Recognizing a mixed polar and nonpolar surface on a DUF488 family protein

A surface that mixes hydrocarbon with charge poses a double problem: a binder must cover the nonpolar side chains without stranding nearby charged groups away from water or a partner. The target here, a DUF488 family protein from Lactobacillaceae, presents such a surface to a 92-residue helical minibinder. All structures and outcomes below are computer predictions, and none has been measured.

Target sequence: MVYMVKIERIYGTESKGYRILIDSLWPRGVSKEKAAIDLWAKDIAPSADLRKQFYDHDIDEMAFRAIYLTELSSNPASKDFLQTLRDHEDSVLLYAAKDDHENNAKVLADYLKRQGFDFSKNEPEKEPDKDDQESKI

Starting binder: SEEKKERERIIKKFIELLEENKKFLEPKDIEEVKKYLKKFKDDKELMKMVGSAVKNIEFVLKNNLPDEQLKVFLQMKLLSVIDEFKEFEKKQ

Backbone model:
């Protein structure tokens, strides 16, 4: 069975579904109430040492990818994470920063594809009740 | 100069890493990069790029990747270094 997953930035998106934050740290300026995060999957994030080396530019994207994929394959938390995704057919993976954290998300997506998940193209959902909301009193 | 000795050290280390891991690499790519290293040994920016490649390979090797993943990483890194040399050469 193919499970569809979305990956989006947490800022400026309101995609519905089971909303999972995949960053190791809570994003600055994001209210827990407004973000509507269903799961903060920080245990699946890259290790602290790997993050430090990559974010400080001591290693490049190729090295980061190779090590993070290996971490995901050996991380016991990966089993629980995969089961969570199988339990929710509408999961949305969320990340904060465009640069380094978007790269984390791309590597995680590659890992998930190997595990049998598919990723839909992120198209903005049409907001059909925008005019309806304005007509209501 | 101390900068020249450092560039020579970086080149030596890079070649050592490639030879130590040659079972994962294509001989033609190793020979190609050796030619570029000799040709551009005095270029500071290219040798900074080679130094970065050494640093990345050393870090990855410490992480005990499975052989399949290590092979892919090493092959892609070597080709990336070769491509950097080729792009620089085109601007000459």
């Amino acid at each position: 069975m193919v499970y569809m997953v979305k990956i989006e930035r947490i800022y400026g998106t309101e995609s519905k579904g089971y909303r999972i934050l995949i960053d190791s740290l809570w994003p600055r300026g994001v209210s827990k109430e407004k973000a509507a995060i269903d799961l903060w999957a920080k245990d699946i994030a890259p290790s602290a040492d790997l993050r430090k080396q990559f974010y400080d530019h001591d290693i490049d994207e190729m090295a980061f990818r190779a090590i993070y994929l290996t971490e995901l394959s050996s991380n016991p938390a990966s089993k629980d994470f995969l089961q969570t995704l199988r339990d929710h057919e509408d999961s949305v993976l969320l990340y904060a920063a465009k640069d380094d954290h978007e790269n984390n998300a791309k590597v995680l997506a590659d890992y998930l594809k190997r595990q049998g998940f598919d990723f839909s193209k992120n198209e903005p959902e049409k907001e059909p009740d925008k005019d309806d909301q304005e007509s209501k009193i | 100069s101390e900068e020249k000795k450092e560039r020579e050290r970086i080149i030596k280390k890079f070649i050592e890493l490639l030879e130590e891991n040659k079972k994962f690499l294509e001989p033609k790519d190793i020979e190609e990069v050796k030619k570029y290293l000799k040709k551009f040994k005095d270029d500071k920016e290219l040798m900074k790029m080679v130094g970065s490649a050494v640093k990345n390979i050393e870090f990855v090797l410490k992480n005990n990747l499975p052989d399949e993943q290590l092979k892919v990483f090493l092959q892609m890194k070597l080709l990336s270094v070769i491509d950097e040399f080729k792009e620089f050469e085109k601007k000459q």

In the starting complex, binder helices 3 and 4 and the loop between them cover a nonpolar patch formed by target Ile59, Met62, Ala63, Ala66 and Ile67. Binder Lys55 and Lys77 pair with target Asp58 and Asp60 beside it. Each variant is made from, and compared with, the best design so far, called the template. Substitutions always refer to the binder.

F59Y + Q69H is predicted to be advantageous and becomes the template. On binder helix 3, Tyr59 keeps the phenylalanine's packing against target Gln53, Ile59 and Ile67, and its hydroxyl adds a hydrogen bond to target Asp49. On helix 4, where glutamine only grazed target Leu69 and Thr70, His69 rests against both and hydrogen-bonds to the threonine. Both rings combine packing surface with a polar group, but this variant cannot apportion the gain between them.

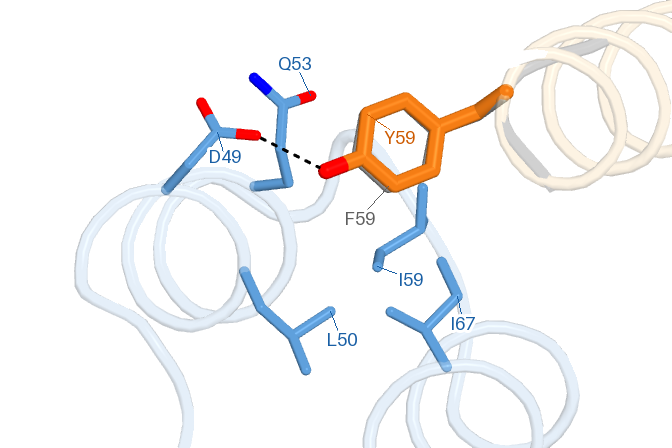
F59Y near target Asp49, Gln53, Ile59 and Ile67, with the old side chain overlaid in gray, the new one in orange and target residues in blue. Throughout, dashed lines are the polar contacts of just the one model drawn; the text follows the consensus of the predictions, so the two can differ.

N63Q is predicted to be tolerated, without improving on the template. The longer amide on helix 3 lies against target Ile67 as the shorter one did, and binder Leu65 now touches that isoleucine too, to no evident benefit.

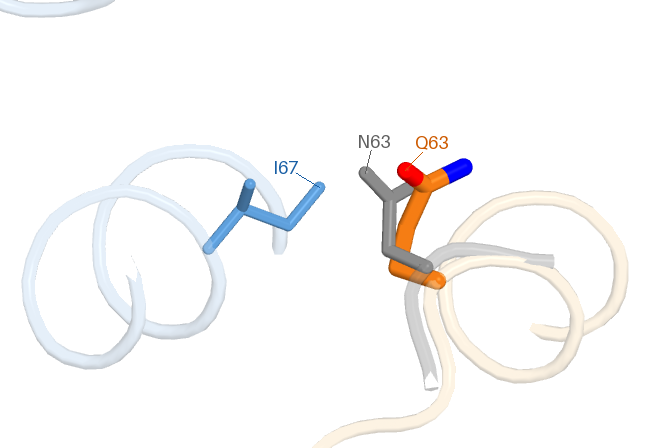
N63Q beside target Ile67.

With Y59R, predicted affinity falls steeply. No reliable bound arrangement emerges, so the cause must be inferred. Arginine could in principle pair with target Asp49, but it replaces the ring covering target Ile59 and Ile67 with a flexible, charged chain that probably suits them poorly.

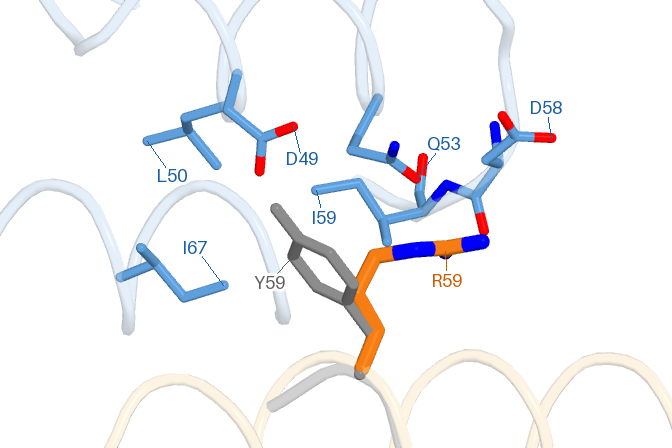
Y59R overlaid on the template's pose, near target Asp49, Gln53, Ile59 and Ile67.

L65K + F73L is predicted to be severely damaging, and its placement on the target is uncertain. In the template, the binder's loop residue Leu65 contacts target Ala66 and Thr70, while Phe73 on helix 4 covers target Met62, Ala63 and Ala66. Adding charge at one position or shrinking the other could each disrupt this largely nonpolar contact.

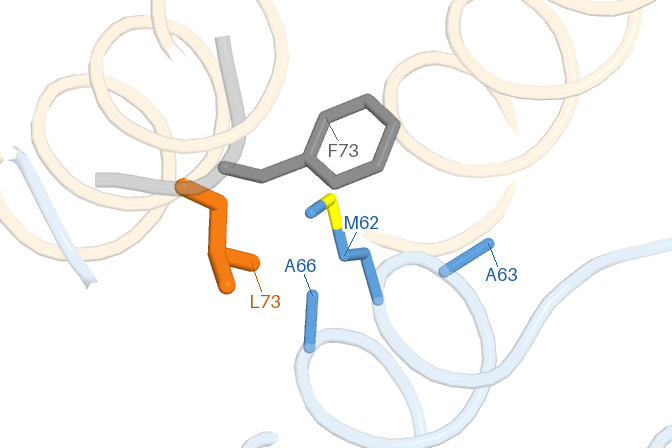
F73L overlaid on the template's pose, beside target Met62, Ala63 and Ala66.

For V72E, predicted affinity rises, and the variant becomes the template. Valine at this helix 4 position had no persistent contact with the target, whereas glutamate forms salt bridges with target Arg65 and Arg114. Binder Glu68 also pairs with Arg114. The likely source of the gain is a carboxylate reaching positive charges that valine could not engage.

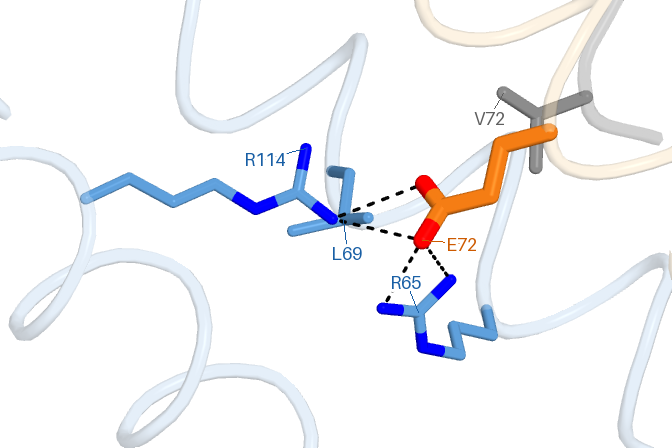
V72E with target Arg65, Leu69 and Arg114.

N56H + F73A sharply lowers predicted affinity and yields no trustworthy pose. Binder Asn56, on helix 3, had hydrogen-bonded to the backbone of target Asp60, a geometry that histidine may not reproduce. Alanine meanwhile removes the ring covering target Met62, Ala63 and Ala66. Either loss could be responsible.

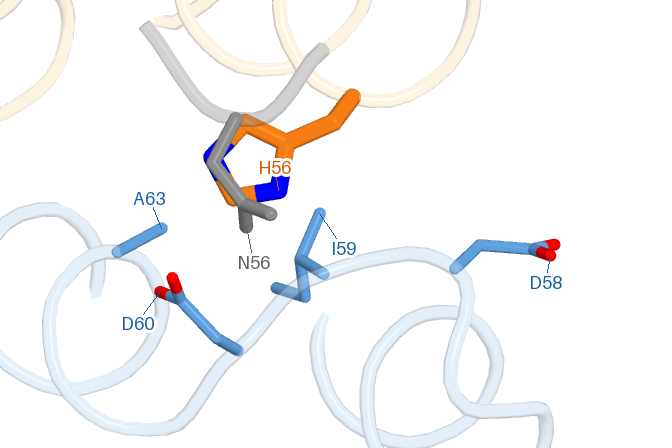
N56H near target Asp58, Ile59, Asp60 and Ala63.

V50A leaves predicted affinity essentially unchanged, and the template stands. Neither side chain at this helix 3 position engages the target consistently. A new contact between binder Lys77 and target Met62 brings no apparent advantage.

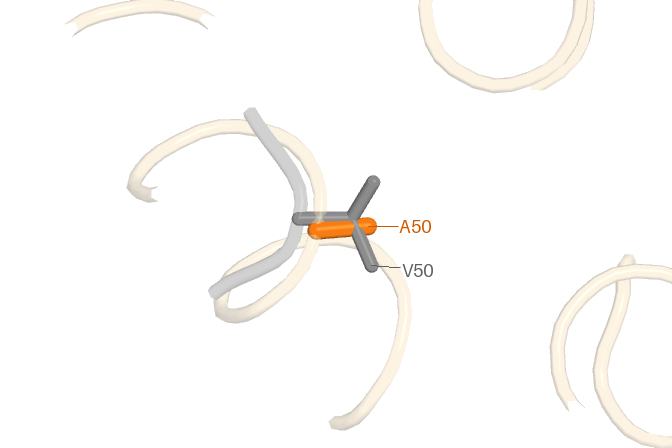
V50A with the old binder overlaid and no target residue close enough to draw.

K44P + K55R, both on helix 3, is predicted to be tolerated but is not retained. Position 44 stays clear of the target. Arginine gives up the contact that binder Lys55 made with target Asp58, suggesting that this contact contributes little.

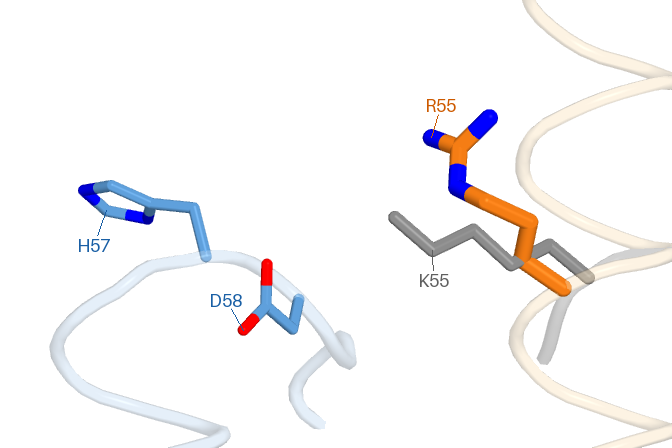
K55R near target His57 and Asp58.

The reversion Y59F is predicted to be neutral, so tyrosine stays. Both rings lie against target Gln53, Ile59 and Ile67, and the tyrosine's hydrogen bond to Asp49 is already absent from the current template. The ring therefore seems to matter more than the hydroxyl. This hints that Q69H supplied the earlier gain, although that substitution has not been isolated.

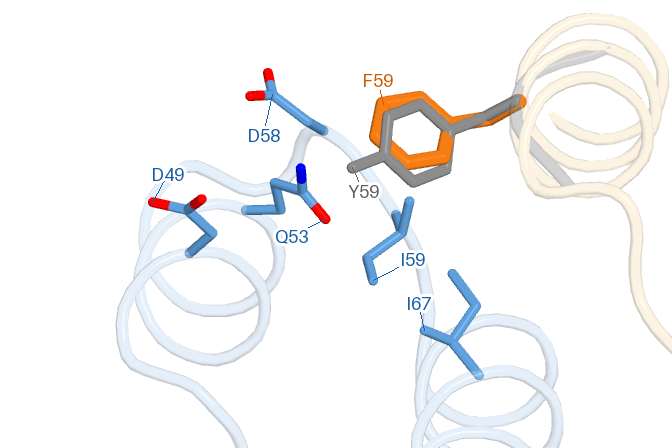
Y59F among target Asp49, Gln53, Ile59 and Ile67.

M76D has little effect on predicted affinity and is set aside. On helix 4, methionine only brushes target Met62 and Arg65, and aspartate brushes Met62 alone. No salt bridge to the arginine forms, perhaps because the short side chain cannot reach it.

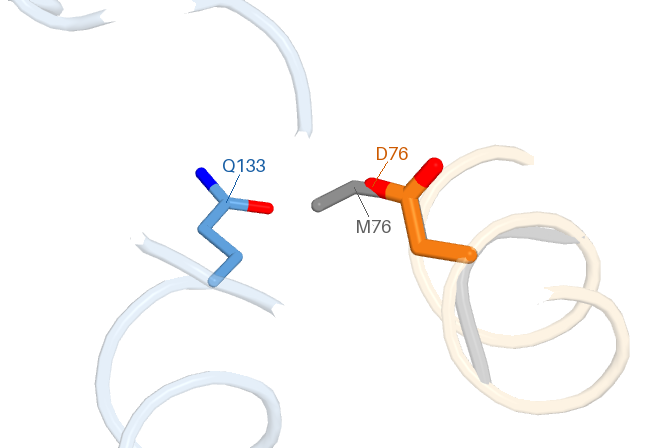
M76D with the old binder overlaid, near target Gln133.

L65F is predicted to be strongly damaging. Phenylalanine in the binder loop keeps the leucine's contact with target Ala66 but trades Thr70 for Ile67, while binder Asn63 loses its own contact with Ile67. Hydrophobicity alone is evidently insufficient: the broad, rigid ring probably fits this space less well than branched leucine.

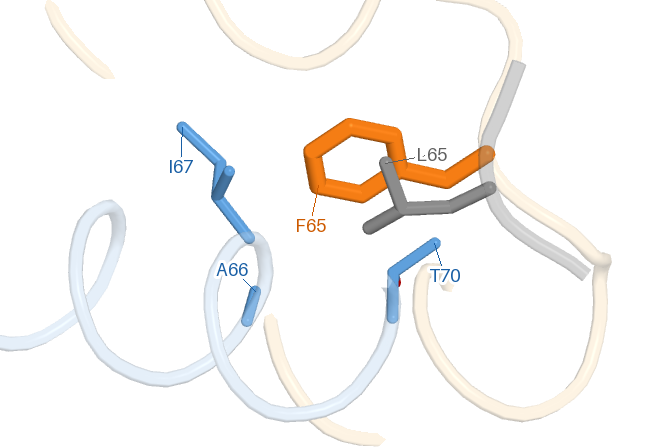
L65F against target Ala66, Ile67 and Thr70.

With F40Y + M76D, predicted affinity holds level and the template is kept. Position 40, on binder helix 2, has no lasting target contact with either ring, and binder Asp76 again only skims target Met62.

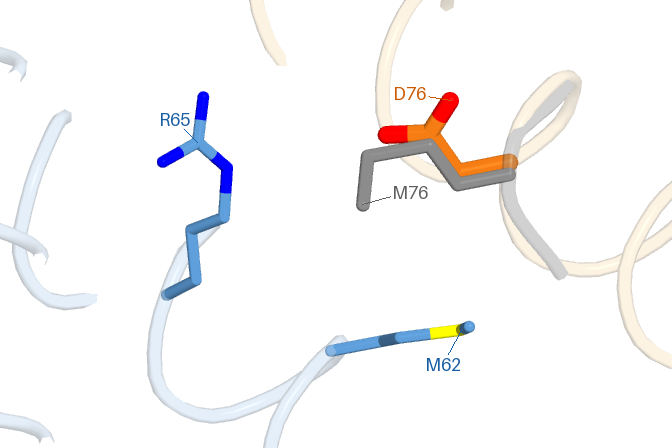
M76D beside target Met62 and Arg65.

V33A is predicted to be tolerated, with no gain to carry forward. This helix 2 position lies outside the interface. Elsewhere, binder Lys77 picks up target Met62 and binder Glu68 loses its salt bridge to target Arg114, with no net effect.

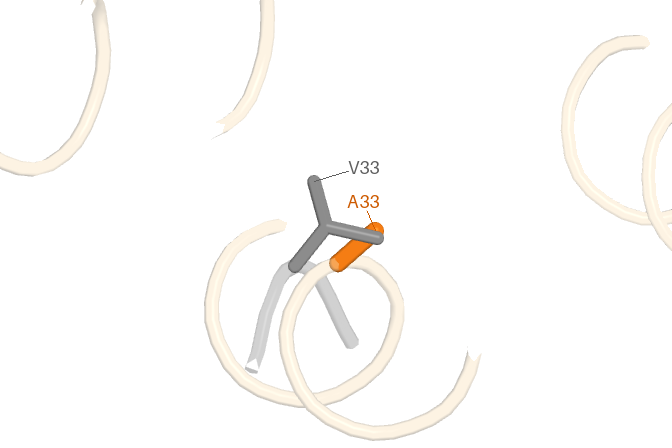
V33A, with no target residue close enough to draw.

Predicted affinity is about the same with Q75R, which is not adopted. Although position 75 lies on helix 4, neither glutamine nor arginine there finds a regular partner on the target.

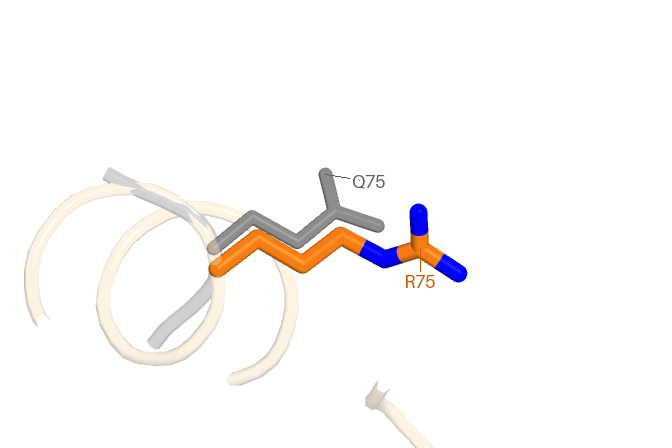
Q75R, with no target residue near enough to show.

N63Q + M76K is predicted to be neutral, leaving the template in place. Binder Gln63 preserves the contact with target Ile67, which binder Leu65 again joins. Lysine, like methionine, merely grazes target Met62 and Arg65. Since position 76 accepts either charge, it probably remains largely solvated.

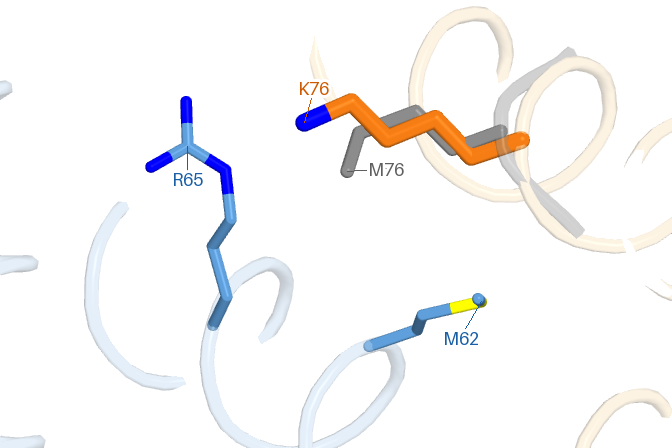
M76K beside target Met62 and Arg65.

F40Y alone makes no appreciable difference to predicted affinity and is also left behind. The added hydroxyl on helix 2 has no target group to engage.

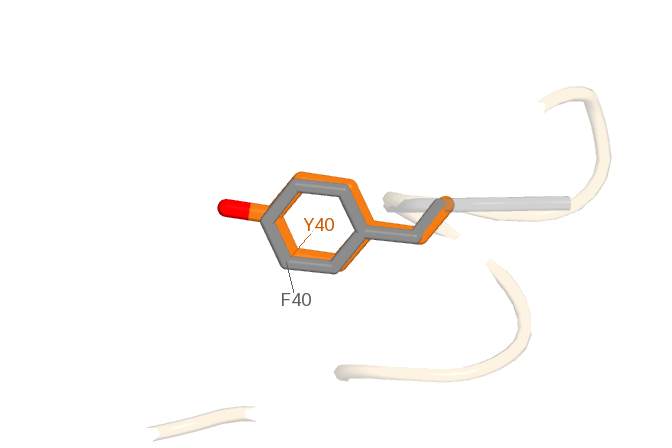
F40Y with the old binder overlaid and no target residue close enough to draw.

E68M is predicted to be tolerated but does not displace the template. The salt bridge from this helix 4 position to target Arg114 gives way to a glancing contact. It appears dispensable, possibly because binder Glu72 already supplies a countercharge.

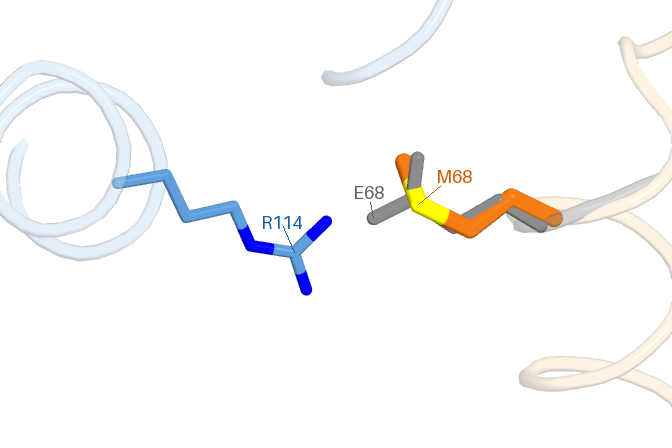
E68M beside target Arg114.

Predicted affinity falls far with N56T + P66Y. Threonine lacks the asparagine's hydrogen bond to the backbone of target Asp60 and makes only marginal contact with Asp60 and Ala63. In the binder loop, tyrosine keeps the proline's contact with target Thr70 and adds Ser73, but gives up proline's backbone constraint. Binder His69 also loses its hydrogen bond to Thr70, and binder Lys55 its contact with target Asp58. The interface seems disturbed in two places, and neither substitution can be blamed alone.

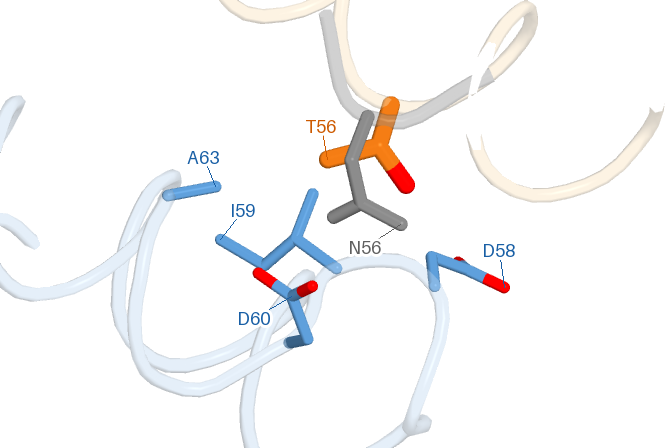
N56T near target Asp58, Ile59, Asp60 and Ala63.

H69F + F73M is predicted to be tolerated, and the template is unchanged. Binder Phe69 cannot hydrogen-bond to target Thr70, but still packs against it and Leu69, and also reaches Arg114. Binder Met73 covers target Ala63 and Ala66 but releases Met62, which binder Lys77 now touches. Neither the histidine's hydrogen bond nor a ring at position 73 appears indispensable, although gains and losses may offset each other here.

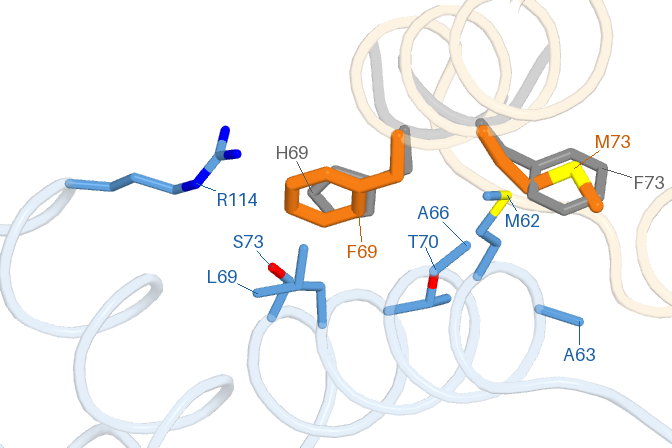
H69F + F73M among target Met62, Ala63, Ala66, Leu69, Thr70 and Arg114.

The best design overall carries F59Y + Q69H + V72E. It is predicted to bind better than the starting design, and its interface is modelled with confidence.

Final binder: SEEKKERERIIKKFIELLEENKKFLEPKDIEEVKKYLKKFKDDKELMKMVGSAVKNIEYVLKNNLPDEHLKEFLQMKLLSVIDEFKEFEKKQ

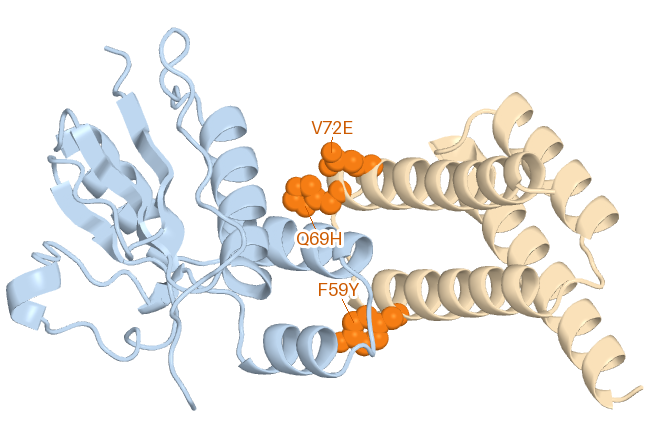
The whole final complex, with the target in pale blue, the binder in pale orange and side chains that differ from the start as orange spheres.

The predictions favor a well-fitted nonpolar center with complementary charge at its edge. Binder position 59 is best served by an aromatic ring, tyrosine or phenylalanine, over target Ile59 and Ile67, and position 65 by leucine against target Ala66 and Thr70. Position 73 appears to want a sizable nonpolar side chain, phenylalanine or possibly methionine, over target Ala63 and Ala66. A ring at position 69 suits target Leu69 and Thr70, and glutamate at position 72, facing target Arg65 and Arg114, gives the one gain traceable to a single substitution.

The predictions clearly disfavor arginine at binder position 59 and phenylalanine at 65. They also argue for keeping Asn56, with its hydrogen bond to the target backbone, and Pro66, and for avoiding lysine at 65 and leucine or alanine at 73, though that evidence comes only from paired substitutions. Binder positions 55, 63, 68 and 76, like those tested away from the interface, accept the replacements tried without a predicted benefit.